# Substitutions in a nanobody against Listeria Lin0064

Target, Listeria protein Lin0064: MLNTVNGELKINDELIVHPEYQFDEFKNTKYYDGQDGIKIIYLEKIQKIDTYHYFVNLFFKEKQLYSVSLINCDQNISESNEIDRKTIHDKILSENGIQNNVSYNWGKIISEYDPRSNISSIDIFYNIR

Starting nanobody, numbered sequentially along the chain: QVQLVETGGGLVQAGGSLRLSCAASGNVGLILFMGWYRQAPGKQRELVAAILVGGFTDYADSVQGRFTISRDNAKNAVYLQMNSLTPEDTAVYFCNALVLSTDDGIEIEDYWGQGTQVTVSS

The predicted pose of the binder on its target:
């Protein structure tokens, strides 16, 4: 899934993101479709990362990737049961030896429930210069 | 499996306001995207406004600042507040939803409403 030593995330064979990843690199992928100036780019297909499936969002600021949001899609979870998705995310981090809310030299990883939008996600934040 | 019901269209004078509503019903899974497209006669269908599962919004340039999309998480519904309407906004407005399905693989299902007419007279 994520390489915690260097912050590299292989989303798929053609989309591998890392600290200081630039929008110009994204333009060279098949996922580029004229999104210049767009802050939030979602991938139109569910991504399989390791053994789990995610809806993936990429967050850019001034052409630099600053966050990736992963929303687990392996189970169909109703809105009243969104905490179940948070539990799945916490289990995934634990299986990978990743402690929630721990900082690395390249960024940090957070499993979080957002009550404003009623959604849980694994958020990978990259340090921005 | 999922049905989208639009309401709130109609006739309004230029400068007026309308509020469109769209509710998803049926066996609704996680809604990844919900929003509004419009189509005027002889033109291509275009995105008007949308809200993604993180609460993030996207607007067509032509409606930015005049239209506001919002979502009721509990009701699987979105609302489009349309202010400062002009005759250029006249179109059939369609609700669209992208819904996660896990019934037969893990896929995104694309649903459309029947459309509601908005007519703005000068």
């Amino acid at each position: 899934m994520l390489n915690t030593v260097n912050g590299e995330l292989k989303i798929n064979d053609e989309l591998i993101v890392h600290p200081e990843y630039q929008f110009d690199e994204f333009k060279n992928t098949k996922y580029y479709d004229g999104q210049d100036g767009i802050k939030i780019i979602y991938l139109e297909k569910i991504q399989k990362i390791d053994t789990y499936h995610y809806f993936v969002n990429l967050f850019f600021k001034e052409k630099q990737l600053y966050s990736v949001s992963l929303i687990n899609c392996d189970q169909n979870i109703s809105e009243s049961n969104e905490i179940d998705r948070k539990t799945i995310h916490d289990k995934i981090l634990s299986e990978n030896g990743i402690q929630n809310n721990v900082s690395y030299n390249w960024g940090k990883i957070i499993s979080e429930y957002d009550p404003r939008s009623n959604i849980s996600s694994i958020d990978i934040f990259y340090n921005i210069r | 499996q999922v049905q989208l019901v639009e309401t709130g269209g109609g006739l309004v004078q230029a400068g007026g306001s309308l509020r469109l509503s769209c509710a998803a019903s049926g066996n609704v899974g996680l809604i990844l995207f919900m929003g509004w497209y419009r189509q005027a006669p002889g033109k291509q269908r275009e995105l008007v406004a949308a809200i993604l599962v993180g609460g993030f919004t996207d607007y067509a340039d032509s409606v930015q600042g005049r239209f506001t999309i919002s979502r009721d998480n509990a009701k699987n519904a979105v609302y489009l507040q349309m202010n400062s309407l002009t005759p250029e906004d006249t179109a059939v407005y369609f609700c669209n939803a992208l819904v996660l399905s896990t019934d037969d693989g893990i896929e995104i299902e694309d649903y459309w409403g029947q459309g509601t007419q908005v007519t703005v007279s000068s």

All structures and binding effects here came from computation, and none was measured.

## Leucine 30 to valine

The first mutant changed the binder's CDR1 leucine 30, which rested against target Ile119, to valine. My read was a probable large loss in predicted affinity, so the starting design remained the incumbent. No reliable binding pose emerged. Valine is shorter and branches nearer the backbone, and may have lacked the reach needed here.

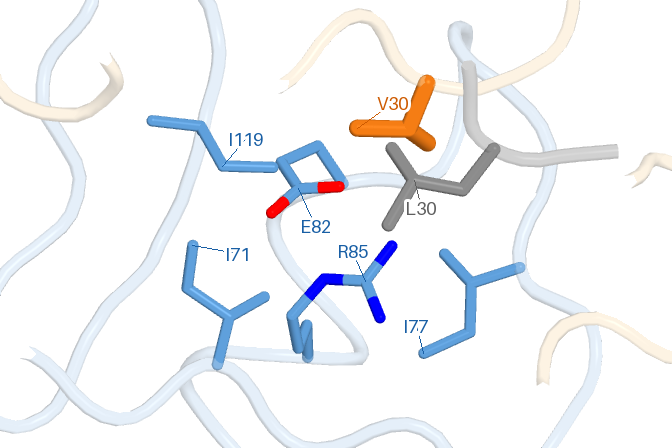
Leucine 30 to valine near target Ile119 and Arg85, with the old side chain gray, the new one orange and target residues blue. Throughout, dashed lines are the polar contacts of just the one model drawn; only those that persist from model to model count as bonds in the text.

## Leucine 30 to valine, leucine 52 to tryptophan

This mutant paired leucine 30 to valine with leucine 52 to tryptophan in CDR2. The leucines had touched target Ile119 and Tyr42, respectively. After these substitutions, predicted affinity fell far below the incumbent's. The pose was again uncertain. Val30 alone had done as much, so tryptophan's effect remained unknown.

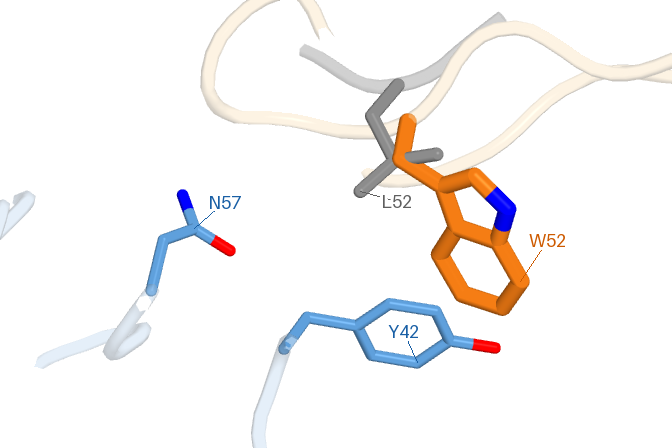
Leucine 52 to tryptophan, overlaid on the earlier design's pose beside target Tyr42 and Asn57.

## Isoleucine 108 to phenylalanine

In CDR3, isoleucine 108 lay against target Lys45 and Ile46 and was changed to phenylalanine. Following the substitution, the modelled complex showed severely impaired binding. It had no dependable pose, perhaps because a rigid ring could not fit where the smaller aliphatic chain had.

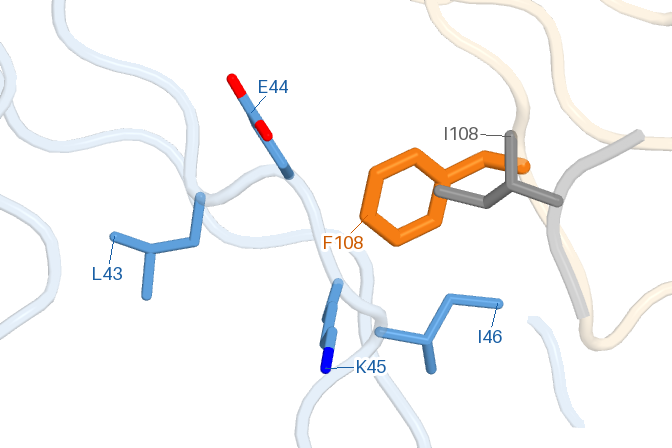
Isoleucine 108 to phenylalanine beside target Glu44, Lys45 and Ile46.

## Aspartate 58 to asparagine, threonine 102 to isoleucine

This mutant combined aspartate 58 to asparagine in CDR2 with threonine 102 to isoleucine in CDR3. Asp58 had made no lasting target contact, while Thr102 touched target Asn76. As a result of the pair, much predicted affinity was gained, and the mutant became the incumbent.

Asn58 met target Ile38 and Ile40 and hydrogen-bonded to the Ile40 backbone, while Ile102 covered target Gln75 as well as Asn76. A neutral amide may have suited the greasy patch better than a carboxylate, and isoleucine offered more packing surface, but the credit could not be divided.

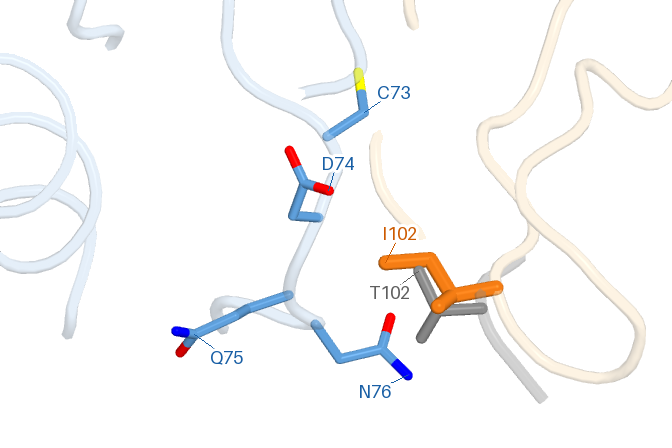
Threonine 102 to isoleucine beside target Gln75 and Asn76.

## Leucine 30 to methionine, valine 53 to isoleucine

Leucine 30, on target Ile119, became methionine, and CDR2 valine 53, on target Phe55 and Ile119, became isoleucine. My read was probably no real difference in predicted affinity, and the incumbent stayed. Met30 lay against target Arg85 instead, Ile53 kept valine's partners, and binder Ile108 picked up target Glu44. Methionine's length and flexibility may explain why it was tolerated where valine was not.

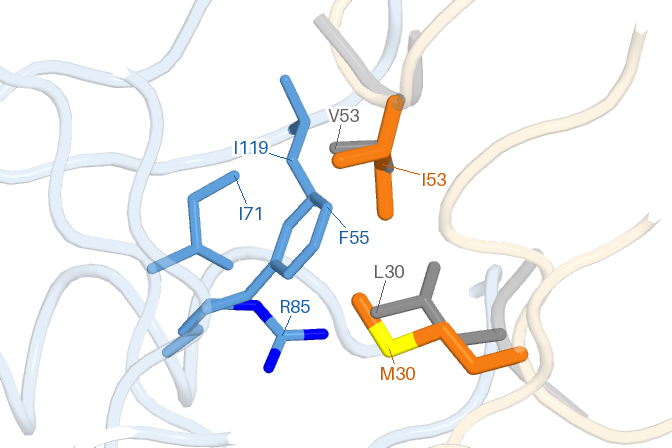
Leucine 30 to methionine and valine 53 to isoleucine near target Phe55, Arg85 and Ile119.

## Isoleucine 106 to tyrosine

CDR3 isoleucine 106, which in the incumbent nestled against target Ile46, His53 and Cys73, became tyrosine. Afterward, the binder showed a loss in predicted affinity. Tyr106 kept those partners and added target Asp74, so the contacts did not explain the decline. The ring may simply have fitted less well.

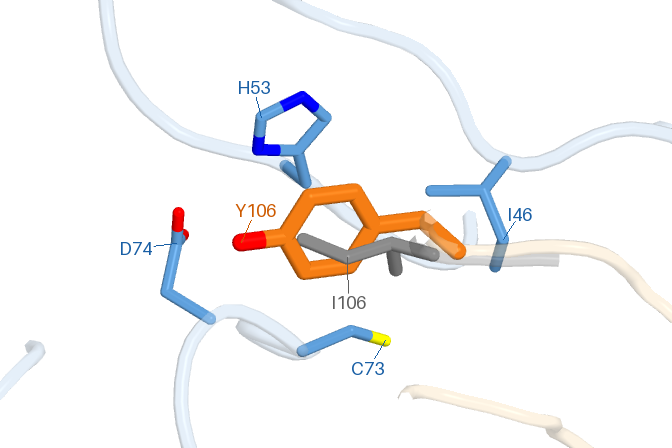
Isoleucine 106 to tyrosine among target Ile46, His53, Cys73 and Asp74.

## Glutamate 107 to threonine

CDR3 glutamate 107, which only grazed target Ile46, became threonine. Following this substitution, the modelled complex showed essentially unchanged binding, and the incumbent was kept. Threonine was equally peripheral, suggesting that the charge here mattered little.

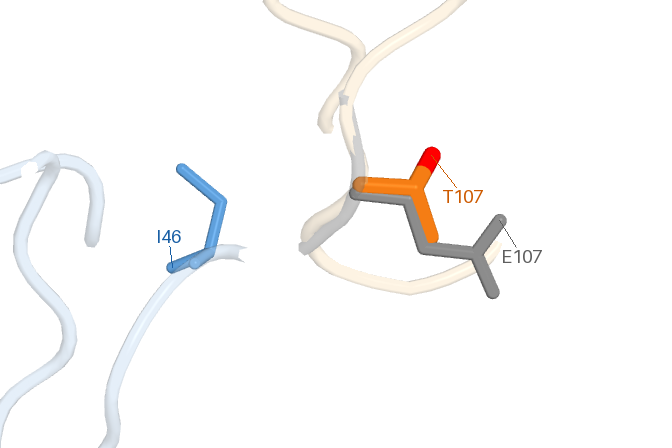
Glutamate 107 to threonine near target Ile46.

## Tyrosine 59 to lysine, isoleucine 106 to valine

CDR2 tyrosine 59, which brushed target Ile38, became lysine, and isoleucine 106, on target Ile46, His53 and Cys73, became valine. As a result, predicted affinity was lost relative to the incumbent. Both new residues kept the same neighbors. Valine may have filled its site less completely, though the lysine could also have contributed.

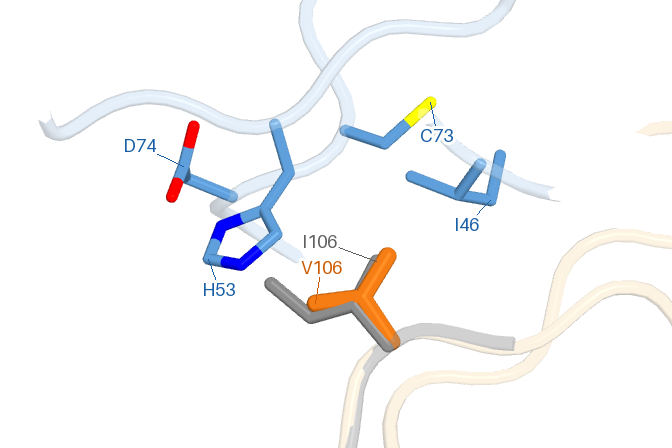
Isoleucine 106 to valine beside target Ile46, His53 and Cys73.

## Leucine 30 to valine, isoleucine 106 to asparagine

This mutant combined leucine 30 to valine, at the contact with target Ile119, and isoleucine 106 to asparagine, at target Ile46, His53 and Cys73. My read was a probable steep drop in predicted affinity. No credible pose was found. A polar amide might suit that partly hydrophobic site poorly, but Val30's earlier showing made it a sufficient suspect.

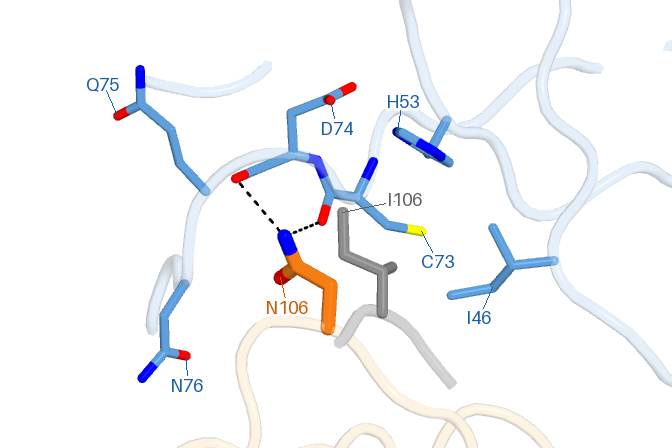
Isoleucine 106 to asparagine near target Ile46, His53 and Cys73.

## Phenylalanine 56 to valine, leucine 100 to serine

CDR2 phenylalanine 56, against target Ile40 and Phe59, became valine, while CDR3 leucine 100, against target Ile46 and Cys73, became serine. After these substitutions, the binder fell far short of the incumbent in predicted affinity. Its placement on the target was unresolved. Both side chains had shrunk, and lost packing at either site could have been responsible.

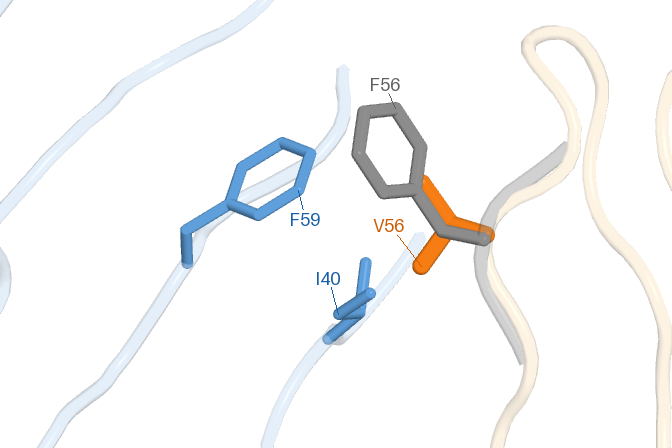
Phenylalanine 56 to valine, overlaid on the earlier design's pose beside target Ile40 and Phe59.

## Phenylalanine 33 to valine

CDR1 phenylalanine 33, which leaned on target Tyr42, became valine. Following the substitution, the modelled complex showed improved binding, and this mutant became the incumbent.

Val33 still touched Tyr42. Elsewhere, the binder's framework Asn73 regained a hydrogen bond to the target Ser117 backbone, present in the starting design. Binder Ile108 reached target Glu44, while Asn58 left target Ile38. The smaller side chain may have let the surrounding loops settle more comfortably.

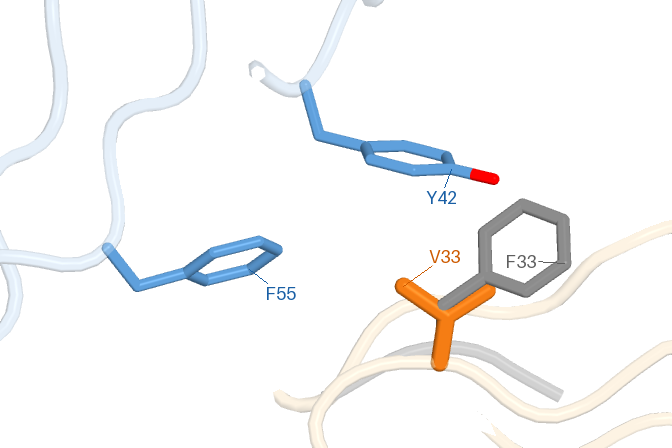
Phenylalanine 33 to valine near target Tyr42 and Phe55.

## Valine 53 to isoleucine

Valine 53, against target Phe55 and Ile119, was changed to isoleucine, this time alone. As a result, predicted affinity was neither gained nor lost, and valine stayed. Ile53 held the same partners, and binder Asn58 recovered target Ile38. The site apparently had room for an extra carbon without rewarding it.

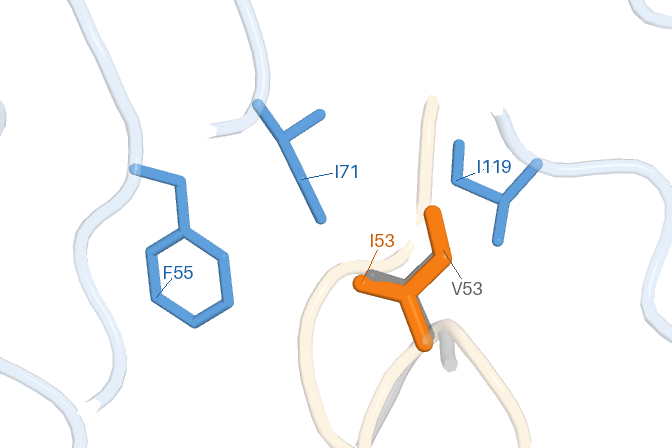
Valine 53 to isoleucine beside target Phe55 and Ile119.

## Phenylalanine 56 to glutamine

Phenylalanine 56, on target Ile40 and Phe59, became glutamine. My read was probably little difference in predicted affinity, so the incumbent stood. Gln56 kept both partners. Binder Leu52 gained target Asn57 and binder Asn58 gained target Ile38, while Val53 lost target Phe55. A ring seemed dispensable here, perhaps because glutamine was long enough to cover the same surface.

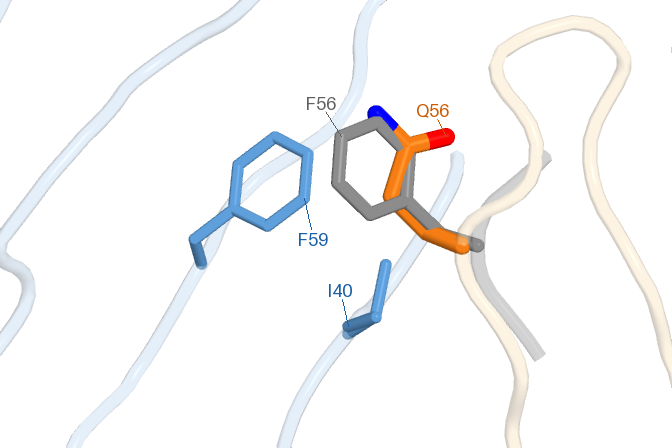
Phenylalanine 56 to glutamine beside target Ile40 and Phe59.

## Leucine 52 to serine

Leucine 52, against target Tyr42, became serine. After this substitution, the binder showed a large loss in predicted affinity. Ser52 made no persistent target contact, and binder Val53 and Ile108 lost target Phe55 and Glu44, respectively. Leucine's hydrophobic bulk on the tyrosine ring had probably helped seat the wider interface.

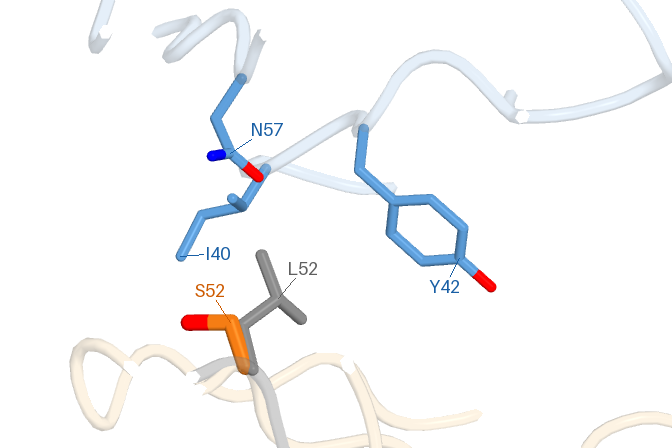
Leucine 52 to serine near target Ile40, Tyr42 and Asn57.

## Asparagine 58 to isoleucine

Asparagine 58, hydrogen-bonded to the target Ile40 backbone, became isoleucine. Following the substitution, the modelled complex showed greatly impaired binding. Ile58 lay against target Ile38, Ile40 and Tyr42, but the hydrogen bond was gone and the pose moved. Binder Asn73 lost its bond to target Ser117, and Ile108 left target Glu44. The amide had probably set the binder's alignment in a way that hydrophobic contact could not replace.

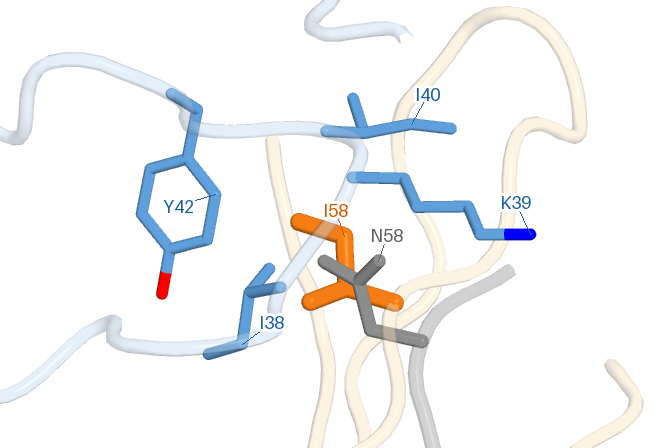
Asparagine 58 to isoleucine among target Ile38, Ile40 and Tyr42.

## Leucine 52 to glycine, glycine 54 to tyrosine

Leucine 52, on target Tyr42, became glycine, and CDR2 glycine 54, which skimmed target Asp114, Ser117 and Ile119, became tyrosine. As a result, much predicted affinity was lost. Tyr54 met target Phe59, Ser69, Ile71 and Ile119 and hydrogen-bonded to Ser69, but Gly52 held no stable contact and binder Val53 lost target Phe55. Given the Ser52 mutant, removing leucine was the likelier cause, though tyrosine was never tested alone.

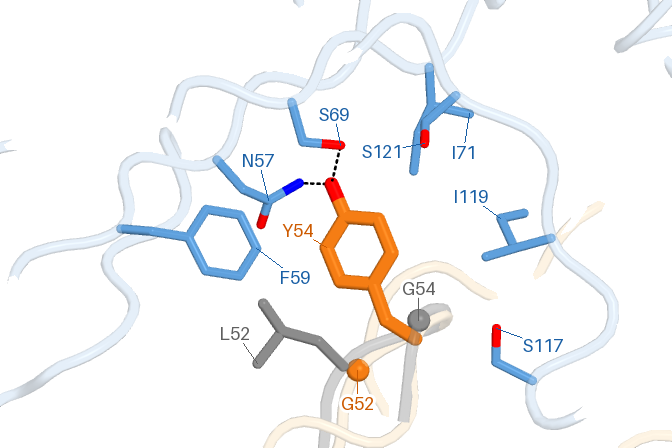
Glycine 54 to tyrosine and leucine 52 to glycine near target Asn57, Phe59, Ser69, Ile71 and Ile119.

## Isoleucine 102 to leucine

Isoleucine 102, against target Gln75 and Asn76, became leucine. My read was probably no meaningful change in predicted affinity, and isoleucine was retained. Leu102 covered the same residues, while binder Asn58 gained target Ile38 and Val53 lost target Phe55. This target loop seemed indifferent to where the side chain branched.

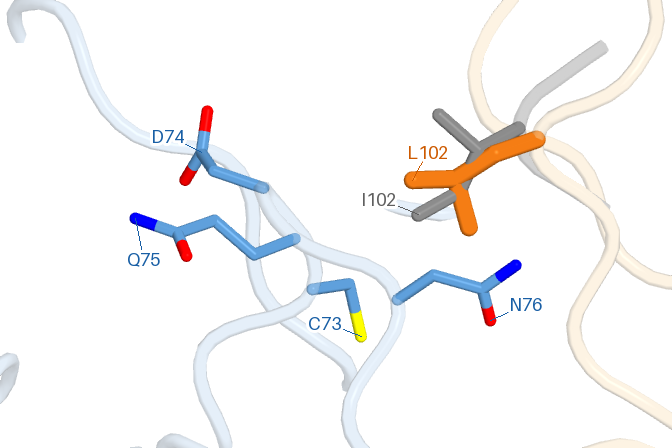
Isoleucine 102 to leucine beside target Gln75 and Asn76.

## Glycine 54 to lysine

Glycine 54, in light contact with target Asp114, Ser117 and Ile119, became lysine. Afterward, the binder was level with the incumbent in predicted affinity and did not replace it. Lys54 lay along target Ile71, Ile119 and Ser121, hydrogen-bonded to Ser69 and Ser121, and formed a salt bridge with Asp123. Binder Val53 lost target Phe55. The cost of desolvating and ordering a lysine may have offset the new interactions.

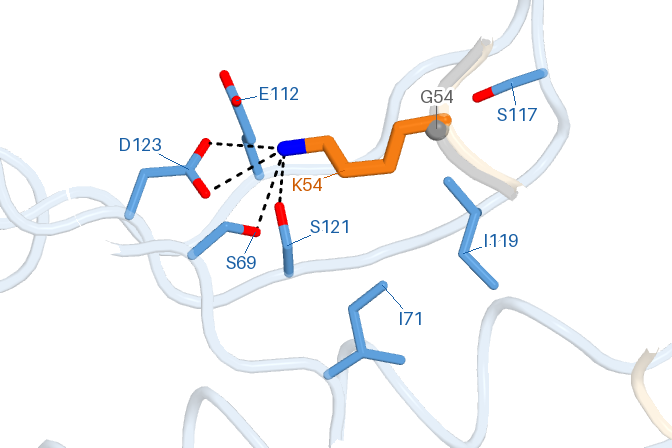
Glycine 54 to lysine near target Ser69, Ile71, Ile119, Ser121 and Asp123.

## The resulting design and the target's preferences

The best design carried phenylalanine 33 to valine, aspartate 58 to asparagine and threonine 102 to isoleucine. It had a confidently modelled interface and far better predicted binding than the starting nanobody.

Its sequence: QVQLVETGGGLVQAGGSLRLSCAASGNVGLILVMGWYRQAPGKQRELVAAILVGGFTNYADSVQGRFTISRDNAKNAVYLQMNSLTPEDTAVYFCNALVLSIDDGIEIEDYWGQGTQVTVSS

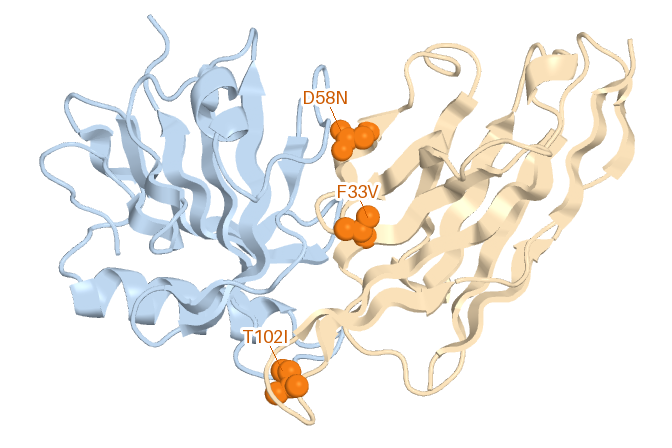
The final complex, with the target pale blue, the binder pale orange and the side chains that differ from the start as orange spheres.

The predictions favored moderately sized aliphatic side chains across the target's strands. Binder Val33, Leu52 and Leu98 gathered on target Tyr42, while Leu32 and Val53 covered target Phe55. In CDR3, Leu100, Ile106 and Ile108 surrounded target Ile46, and isoleucine or leucine at 102 suited target Gln75 and Asn76. Binder Asn58 and Asn73 supplied hydrogen bonds to the backbone of target Ile40 and Ser117. Leucine or methionine served at binder position 30, and there was latitude at 53, 54, 56 and 107.

The predictions argued against valine at binder position 30, a very small residue at 52, aromatic rings at 33, 106 or 108, shrinking 56 and 100 together, and trading the Asn58 amide for a hydrophobic chain. Added contacts alone did not ensure better predicted binding.